# Fitting a Nanobody to a Bacterial Prolyl Isomerase

A tryptophan, surrounded by tyrosines and phenylalanines, marks the site addressed here on a bacterial peptidyl-prolyl cis-trans isomerase. The binder is a nanobody, with three binding loops called CDR1, CDR2 and CDR3. All structures and effects on binding below come from computation, not from experiment.

Target sequence: MPLSESDQPYIKTASGLEYRSLEEGQGEKPEASSTVTVHYMGCFEDGEQFDSSYDRDEPTTFPLSGVIPGWTEGLQLMSSGSKYQFRIPYDLGYGEAGYSGVIPPKATLYFEIELISFK

Starting nanobody: QVQLVESGGGMVQPGGSLRLSCAASGFTFSGYYMSWVRRAPGKGPEWVSTINYGGSRTSYADSVKGRFTISRDNAKNTLYLQMNSLKPEDTALYYCARTLLPLQGLGFDHWGQGTQVTVSS

The two are predicted to dock like this:
């Protein structure tokens, strides 16, 4: 599933995380200690997908304390019902080492994330 | 409920072979990267190998390259690890793990109970 098209510019946070909203939800936002339930897809800069909850038709639950830093920060920008895109520089992802043949060294990661709920 | 059940461990002499299996249930197995991880006595978990959805991409820790082969059968919801030329250093509890990429560290959200592999003369 490719990233959705958008004319919106990315907004860069102090950490270097870049994000943009495709849809805005309402209400409270997760905290760093929250557990989130999402639909998501991840791809590389060239568009090659490396993961997708949409392809398995199954939302996935993550503790924000256990995900890469770009996710921890990014999800806290979102209310339930929001859909955001993120450009995650490698310092906020898997770094210079990458991850074991799945994520290459120094990879910039793109995510599209739909926040369903959190607690 | 996600269940991962490893089997096929045992005692073997150096240079021997074993084939580990992991039976998966309670989730769409073919939609996840799967990994083998091992924990030697007194040590933390060490990543061994990872395989993508369809099995077209595999990766291995340097310590096992050329000796171990990961594979999967999505029709049977089963992950495999063929271990050849086993060494005493391979002695460990071997876990099957479901991989999720936004996770830190080894990137696993569920682990099995493990199957013991013991390599000694």
């Amino acid at each position: 599933m490719p990233l959705s098209e958008s004319d919106q510019p990315y907004i860069k946070t102090a950490s270097g995380l870049e994000y943009r909203s495709l849809e805005e939800g309402q209400g409270e936002k997760p905290e760093a200690s929250s557990t989130v339930t999402v639909h998501y897809m991840g791809c590389f800069e060239d568009g090659e997908q490396f993961d997708s909850s949409y392809d398995r038709d199954e939302p996935t639950t993550f503790p924000l304390s256990g995900v890469i830093p770009g996710w921890t920060e990014g999800l806290q920008l979102m209310s339930s019902g929001s859909k955001y895109q993120f450009r995650i520089p490698y310092d906020l992802g898997y770094g210079e080492a990458g991850y074991s043949g799945v994520i290459p060294p120094k990879a910039t990661l793109y995510f599209e994330i739909e926040l369903i709920s959190f607690k | 409920q996600v269940q991962l059940v490893e089997s096929g461990g045992g005692m073997v002499q150096p240079g021997g072979s074993l084939r580990l299996s992991c039976a998966a249930s309670g989730f769409t197995f073919s939609g996840y990267y799967m990994s083998w991880v091992r924990r030697a006595p007194g040590k933390g978990p060490e990543w061994v190998s990872t395989i993508n959805y369809g099995g077209s991409r595999t990766s291995y820790a340097d310590s096992v390259k050329g000796r171990f082969t990961i594979s999967r059968d999505n029709a049977k919801n089963t992950l495999y690890l063929q271990m050849n030329s086993l060494k005493p250093e391979d002695t460990a509890l071997y876990y099957c793990a479901r991989t999720l990429l936004p996770l830190q560290g080894l990137g696993f959200d569920h682990w099995g109970q493990g199957t013991q592999v013991t390599v000694s003369s």

Residues are numbered sequentially along each chain, without an antibody numbering scheme. At the start, CDR3 lies among the target's aromatic side chains, CDR1 meets target Arg56, and CDR2 reaches both target Glu48 and the target loop spanning Tyr99 to Ile103. Each variant is made from, and compared with, the best design so far, called the parent sequence. Replacements always refer to the binder.

## The CDR3 flanks and neighbouring tyrosines

Binder Leu100, in CDR3, rests against target Thr60 and Phe62, and p.Leu100Asp puts a carboxylate in its place. The variant scores below the parent sequence. Both packing contacts disappear, as do two hydrogen bonds from the binder's backbone elsewhere, and the aspartate lies near target Asp51. Lost nonpolar contact and repulsion between like charges probably both contribute.

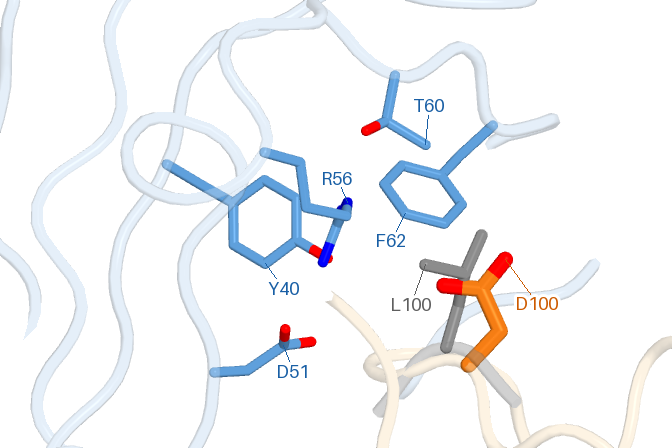
The p.Leu100Asp replacement, with the old side chain gray, the new one orange, and target residues including Asp51, Thr60 and Phe62 blue. Throughout, dashed lines are the polar contacts of just the one model drawn; the text goes by what most predictions agree on, which may be fewer bonds.

Further along CDR3, p.Leu106Gly removes the side chain of a residue whose backbone hydrogen-bonds to target Tyr99. Predicted binding is essentially unchanged. Glycine keeps the bond, and binder Phe108 now touches the same tyrosine, so the leucine side chain appears dispensable.

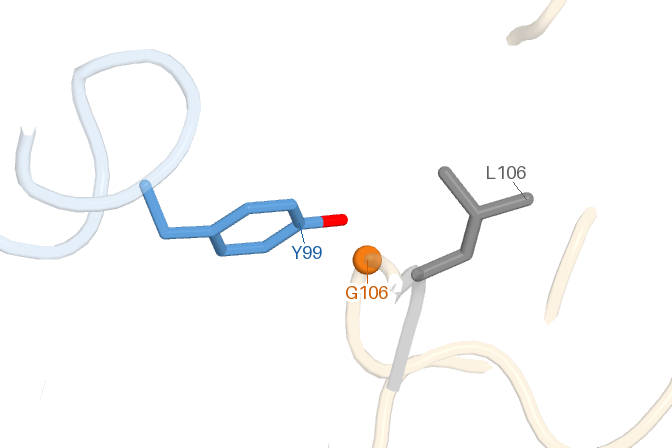
The p.Leu106Gly replacement beside target Tyr99.

In CDR2, Tyr53 hydrogen-bonds to target Asp51 and the backbone of target Ser52. Deleting its hydroxyl with p.Tyr53Phe gives a variant that scores about level with the parent sequence. The ring now lies against Asp51 without either bond. Hydrogen bonds at a surface compete with water, which may explain why these seem to be worth little.

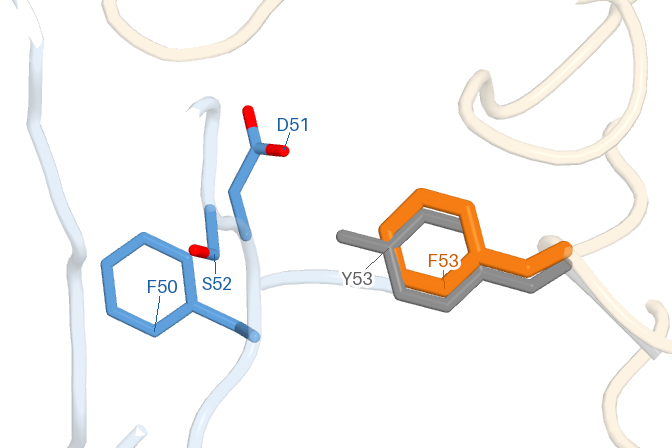
The p.Tyr53Phe replacement with target Phe50, Asp51 and Ser52.

The CDR1 replacement p.Tyr33Lys exchanges a ring that touches target Val102 for a flexible, charged chain. The variant is expected to bind about as well as its parent. Lysine hydrogen-bonds to the backbone of target Phe50, perhaps making up for the lost packing. The starting design remains the parent sequence.

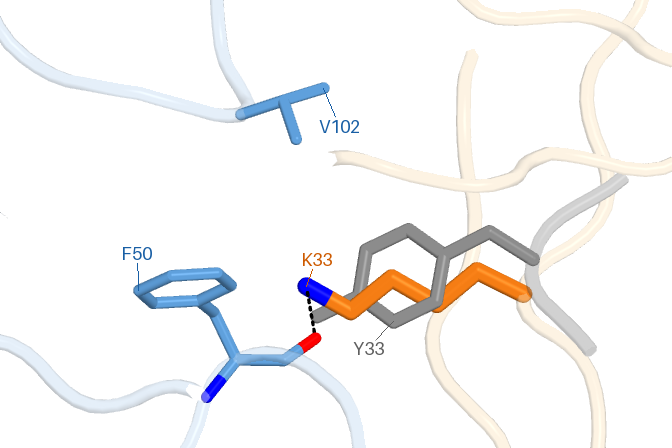
The p.Tyr33Lys replacement with target Phe50 and Val102.

## The aromatic pocket and its rim

Binder Pro102, in CDR3, sits against target Tyr40, Phe62 and Trp71 and shares a backbone hydrogen bond with target Ile68. With p.Pro102Ile, the nanobody is expected to be a stronger binder. Isoleucine retains these contacts and also reaches target Val67 and Phe111. Its branched hydrocarbon probably fills the pocket more completely, outweighing a few contacts lost elsewhere. This variant becomes the parent sequence.

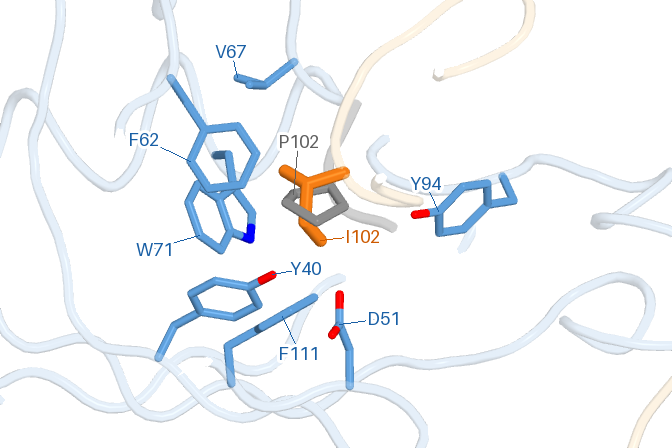
The p.Pro102Ile replacement among target Tyr40, Phe62, Val67, Trp71 and Phe111.

Two CDR2 residues change in p.Arg57Lys/p.Ser59Phe. The arginine forms a salt bridge with target Glu48, while the serine touches target Ser100 and bonds to its backbone. Together the replacements make no appreciable difference to predicted binding. Lysine keeps the salt bridge, and phenylalanine lies against target Gly101 and Val102, possibly an even trade of polar for nonpolar contact. Neither is carried forward.

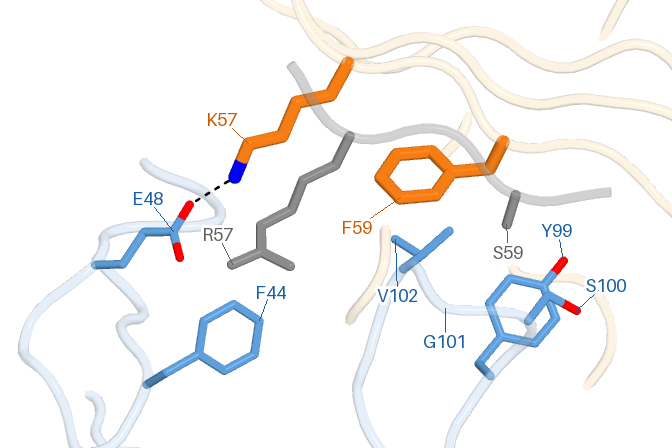
The p.Arg57Lys/p.Ser59Phe pair with target Glu48, Ser100, Gly101 and Val102.

At the pocket's rim, p.Gln104Leu replaces a CDR3 glutamine that lies along target Gly66 and Val67 and hydrogen-bonds to the backbone of each. This variant scores much like the parent sequence and is set aside. Leucine preserves the backbone bond to Gly66, loses the bond to Val67 and adds contact with target Ile68. The gain and loss may roughly cancel.

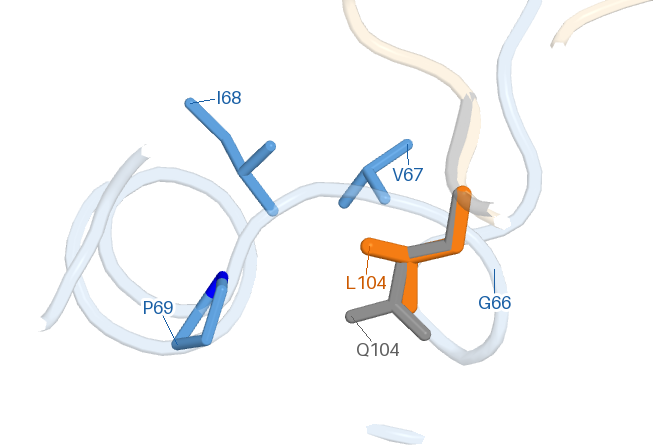
The p.Gln104Leu replacement with target Gly66, Val67, Ile68 and Pro69.

The variant p.Tyr32Asp/p.Ile102Trp alters both a CDR1 tyrosine resting on target Arg56 and the isoleucine in the pocket. It is expected to be a far weaker binder. The aspartate forms a salt bridge with Arg56. The tryptophan reaches target Phe50, Asp51 and Leu109, among others, but gives up target Val67, Trp71 and the backbone bond to Ile68. An oversized ring may unseat the loop despite its many contacts, although the effects of the two replacements cannot be separated.

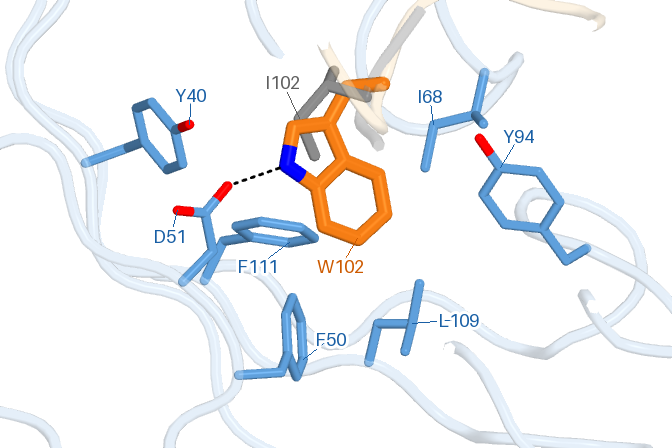
The p.Ile102Trp replacement among target Tyr40, Phe50, Asp51, Ile68, Tyr94, Leu109 and Phe111.

In the parent sequence, the backbone of CDR1 Gly31 bonds to target Arg56, and CDR2 Thr50 bonds to target Tyr99. Making both aromatic, in p.Gly31Tyr/p.Thr50Phe, yields a variant that scores far below its parent. Both hydrogen bonds vanish, with the new tyrosine leaning on Arg56 and the new phenylalanine on target Val102. Large rings may fit poorly where small residues made polar contacts, but either replacement could carry most of the penalty.

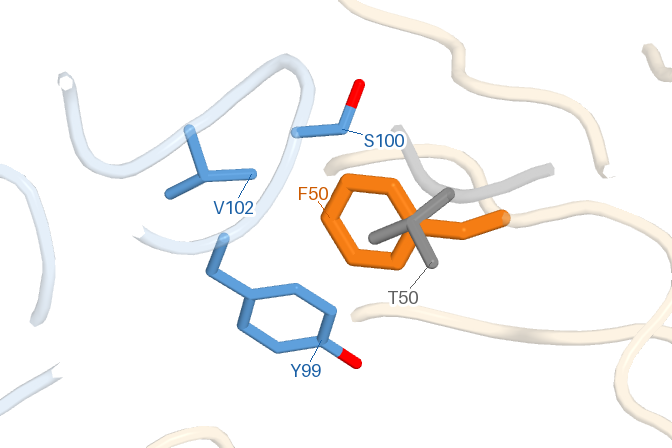
The p.Thr50Phe replacement with target Tyr99, Ser100 and Val102.

The pair p.Thr28Glu/p.Leu103Ile changes a CDR1 threonine touching target Arg56 and a CDR3 leucine touching target Phe62. A weaker binder is expected. Glutamate finds no lasting partner, isoleucine still meets Phe62, and binder Leu101 loses contact with target Tyr99. Branching closer to the backbone might shift CDR3, though the glutamate could also be responsible.

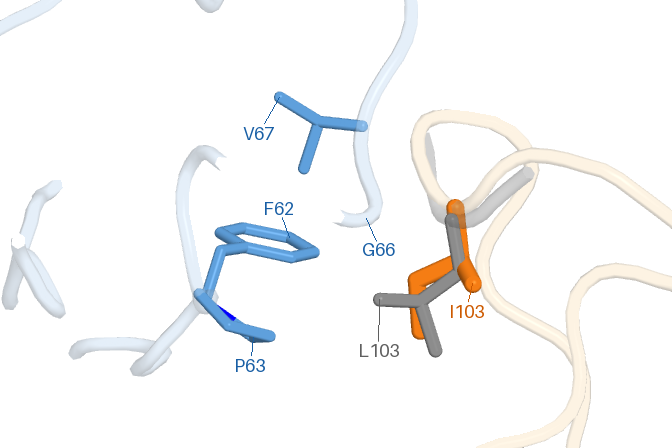
The p.Leu103Ile replacement with target Phe62, Pro63, Gly66 and Val67.

## The CDR3 loop and the CDR2 edge

Near the end of CDR3, Phe108 has no persistent contact with the target. The variant p.Phe108Ile scores above the parent sequence. Isoleucine has no such contact either, so the interface contacts do not explain the result; an effect on the loop's shape is one possibility. The parent sequence now carries Ile102 and Ile108.

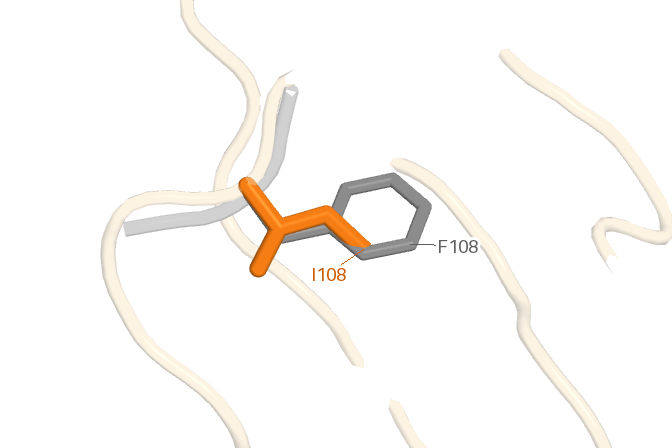
The p.Phe108Ile replacement, with no target residue near enough to be drawn.

On this new parent, p.Gln104Leu again replaces the glutamine lying along target Gly66 and Val67. Expected binding stays about the same, and glutamine is retained. As before, leucine trades the hydrogen bond to Val67 for contact with target Ile68, apparently an even exchange.

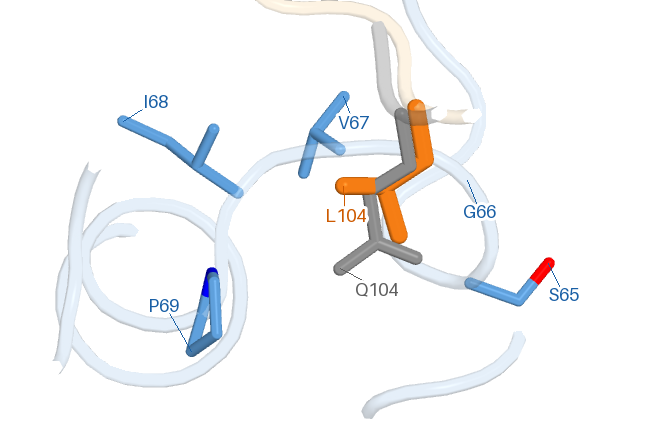
The p.Gln104Leu replacement beside the target segment from Ser65 to Pro69.

The CDR2 replacement p.Arg57Met removes the positive charge that pairs with target Glu48. The variant scores on a par with the parent sequence and is not kept. Methionine only grazes target Val102, and the salt bridge is gone. That ion pair seems to contribute little, as is common when water can solvate both charges.

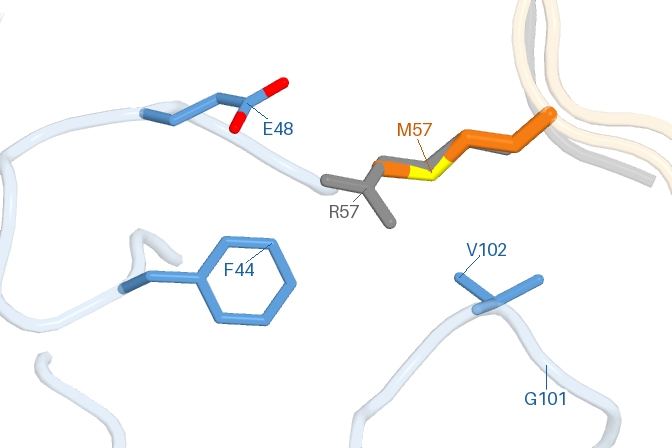
The p.Arg57Met replacement with target Phe44, Glu48, Gly101 and Val102.

In p.Thr58Ile/p.Ile102Pro, a CDR2 threonine that brushes target Ser100 and Gly101 becomes isoleucine, while the pocket isoleucine returns to proline. The result is expected to be a weaker binder. Binder Ile58 makes no stable contact, and proline fails to reach target Val67 and Phe111. A less completely filled pocket is the likely cause, given the earlier single replacement at position 102, but a contribution from position 58 cannot be excluded.

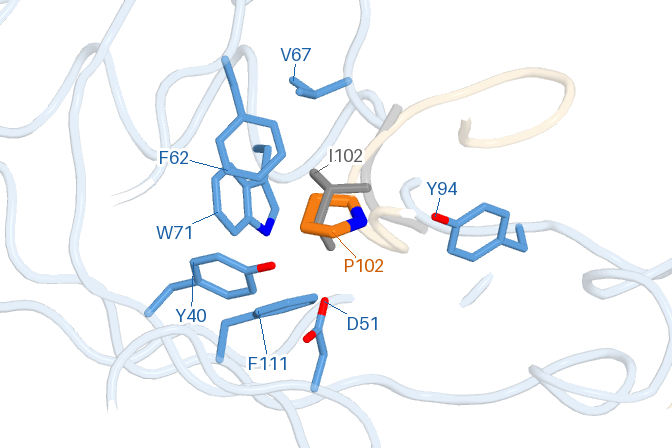
The p.Ile102Pro replacement among target Tyr40, Phe62, Val67, Trp71 and Phe111.

The variant p.Gly54Asn/p.Gln104Leu changes a CDR2 glycine with no regular target partner, together with the glutamine beside target Gly66 and Val67. It scores above the parent sequence, and both replacements are carried forward. Leucine again reaches target Ile68, while asparagine makes no sustained contact. Nearby, binder Tyr53 gains a bond to the backbone of target Gln49, and binder Arg57 settles against target Val102. Since leucine alone is neutral on the same parent, asparagine may help by adjusting CDR2, either independently or in concert with the leucine.

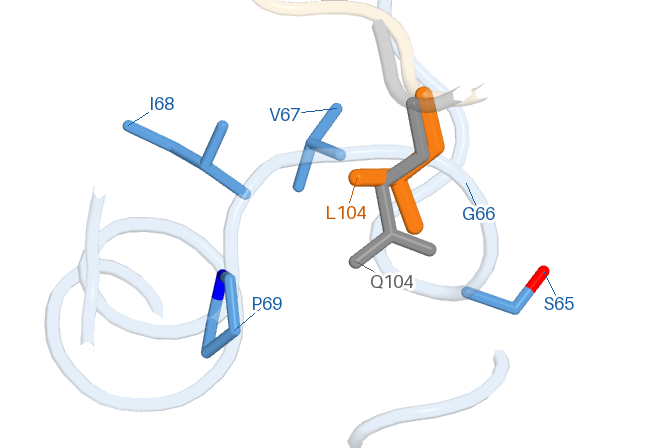
The p.Gln104Leu replacement with target Ser65, Gly66, Val67, Ile68 and Pro69.

At the beginning of CDR3, p.Thr99Gly removes a side chain that does not consistently touch the target. The variant falls below the parent sequence. Glycine makes no lasting contact either, but binder Trp47 and Thr50 lose their hydrogen bonds to target Tyr99, and Trp47 also loses its packing there. The threonine may support the surrounding structure in a way that flexible glycine cannot.

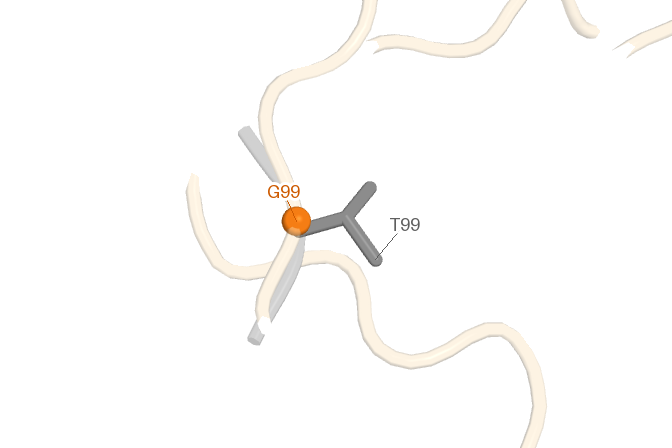
The p.Thr99Gly replacement, with no target residue close enough to show.

Binder Thr58 skims target Ser100, Gly101 and Val102, and p.Thr58Val swaps its hydroxyl for a methyl group. Predicted binding hardly moves, so threonine stays. Valine has nearly the same shape and makes the same glancing contacts, suggesting that the hydroxyl matters little.

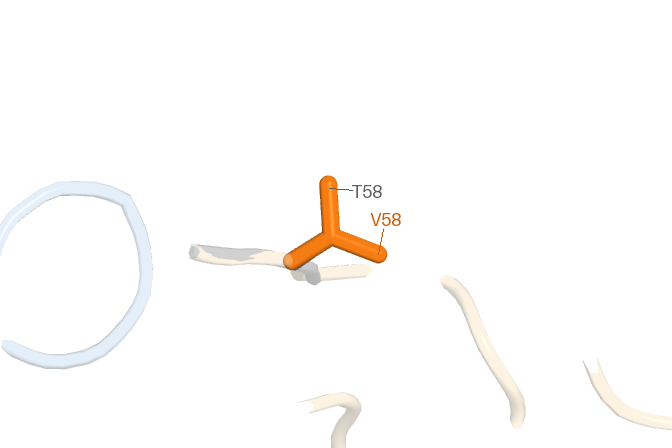
The p.Thr58Val replacement, with no target residue within drawing range.

Back at the rim, p.Leu104Ile moves the branch point of the side chain that covers target Gly66, Val67 and Ile68. The variant and its parent score about alike, and leucine is retained. Isoleucine loses Ile68 but keeps the other contacts, including the backbone bond to Gly66. This position appears tolerant of side-chain shape.

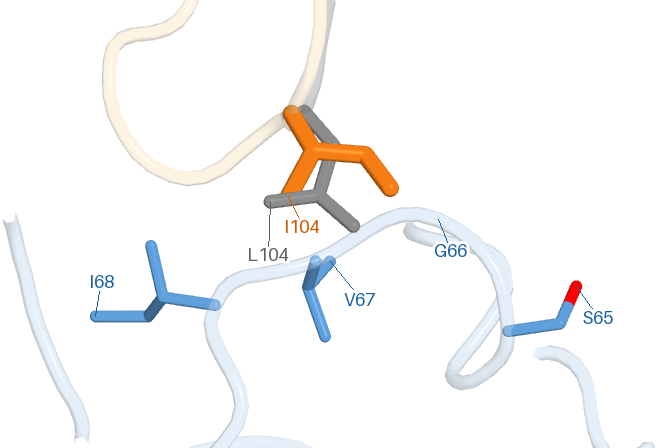
The p.Leu104Ile replacement with target Ser65, Gly66, Val67 and Ile68.

Binder Arg57 now pairs with target Glu48, lies against target Val102 and bonds to that valine's backbone. With p.Arg57Gly, the nanobody is expected to be neither clearly stronger nor weaker as a binder, and the parent sequence stands. Glycine loses all these interactions and only brushes target Gly101. As with methionine, the inference is that the arginine's contacts bring little net benefit.

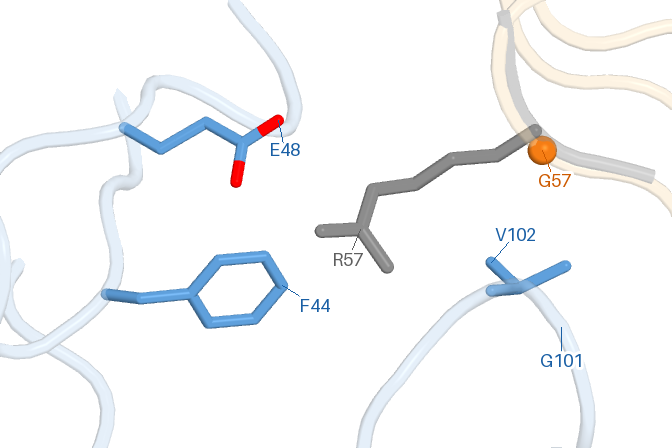
The p.Arg57Gly replacement with target Phe44, Glu48, Gly101 and Val102.

## The interface as a whole

The best design overall carries p.Gly54Asn/p.Pro102Ile/p.Gln104Leu/p.Phe108Ile. It scores far above the starting nanobody, and its interface is predicted with confidence.

Final nanobody: QVQLVESGGGMVQPGGSLRLSCAASGFTFSGYYMSWVRRAPGKGPEWVSTINYNGSRTSYADSVKGRFTISRDNAKNTLYLQMNSLKPEDTALYYCARTLLILLGLGIDHWGQGTQVTVSS

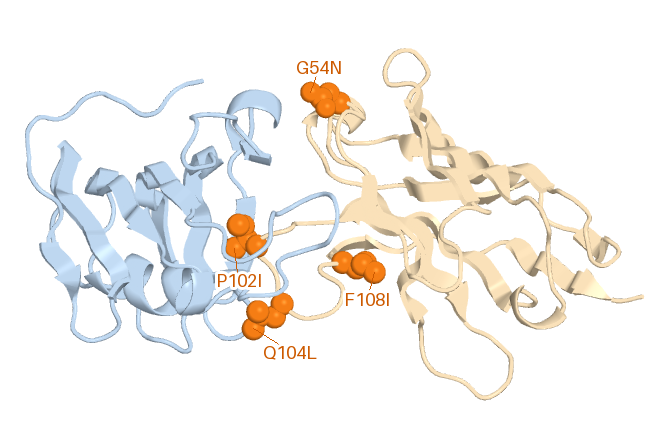
The final complex, with the target pale blue, the binder pale orange and the side chains that differ from the start as orange spheres.

The predictions favor a hydrophobic CDR3 segment held in place by backbone hydrogen bonds. At its centre, binder position 102 is best served, among the residues tried, by isoleucine, which meets target Phe62, Val67, Trp71 and Phe111. Binder Leu100 and Leu103 both rest on target Phe62, while binder Leu101 contacts target Tyr94, Tyr99, Val102 and Ile103. Binder position 104 keeps its backbone bond to target Gly66 with glutamine, leucine or isoleucine.

Away from direct contact, the predictions favor binder Ile108, Thr99, and Asn54 in combination with Leu104. They are largely indifferent to the hydroxyl of binder Tyr53, the side chain of binder Leu106 and the salt bridge from binder Arg57. They disfavor aspartate at binder position 100, next to target Asp51, and glycine at binder position 99. They also argue against the binder combinations Glu28 with Ile103 and, most strongly, Asp32 with Trp102 and Tyr31 with Phe50, although these replacements are assessed only in pairs.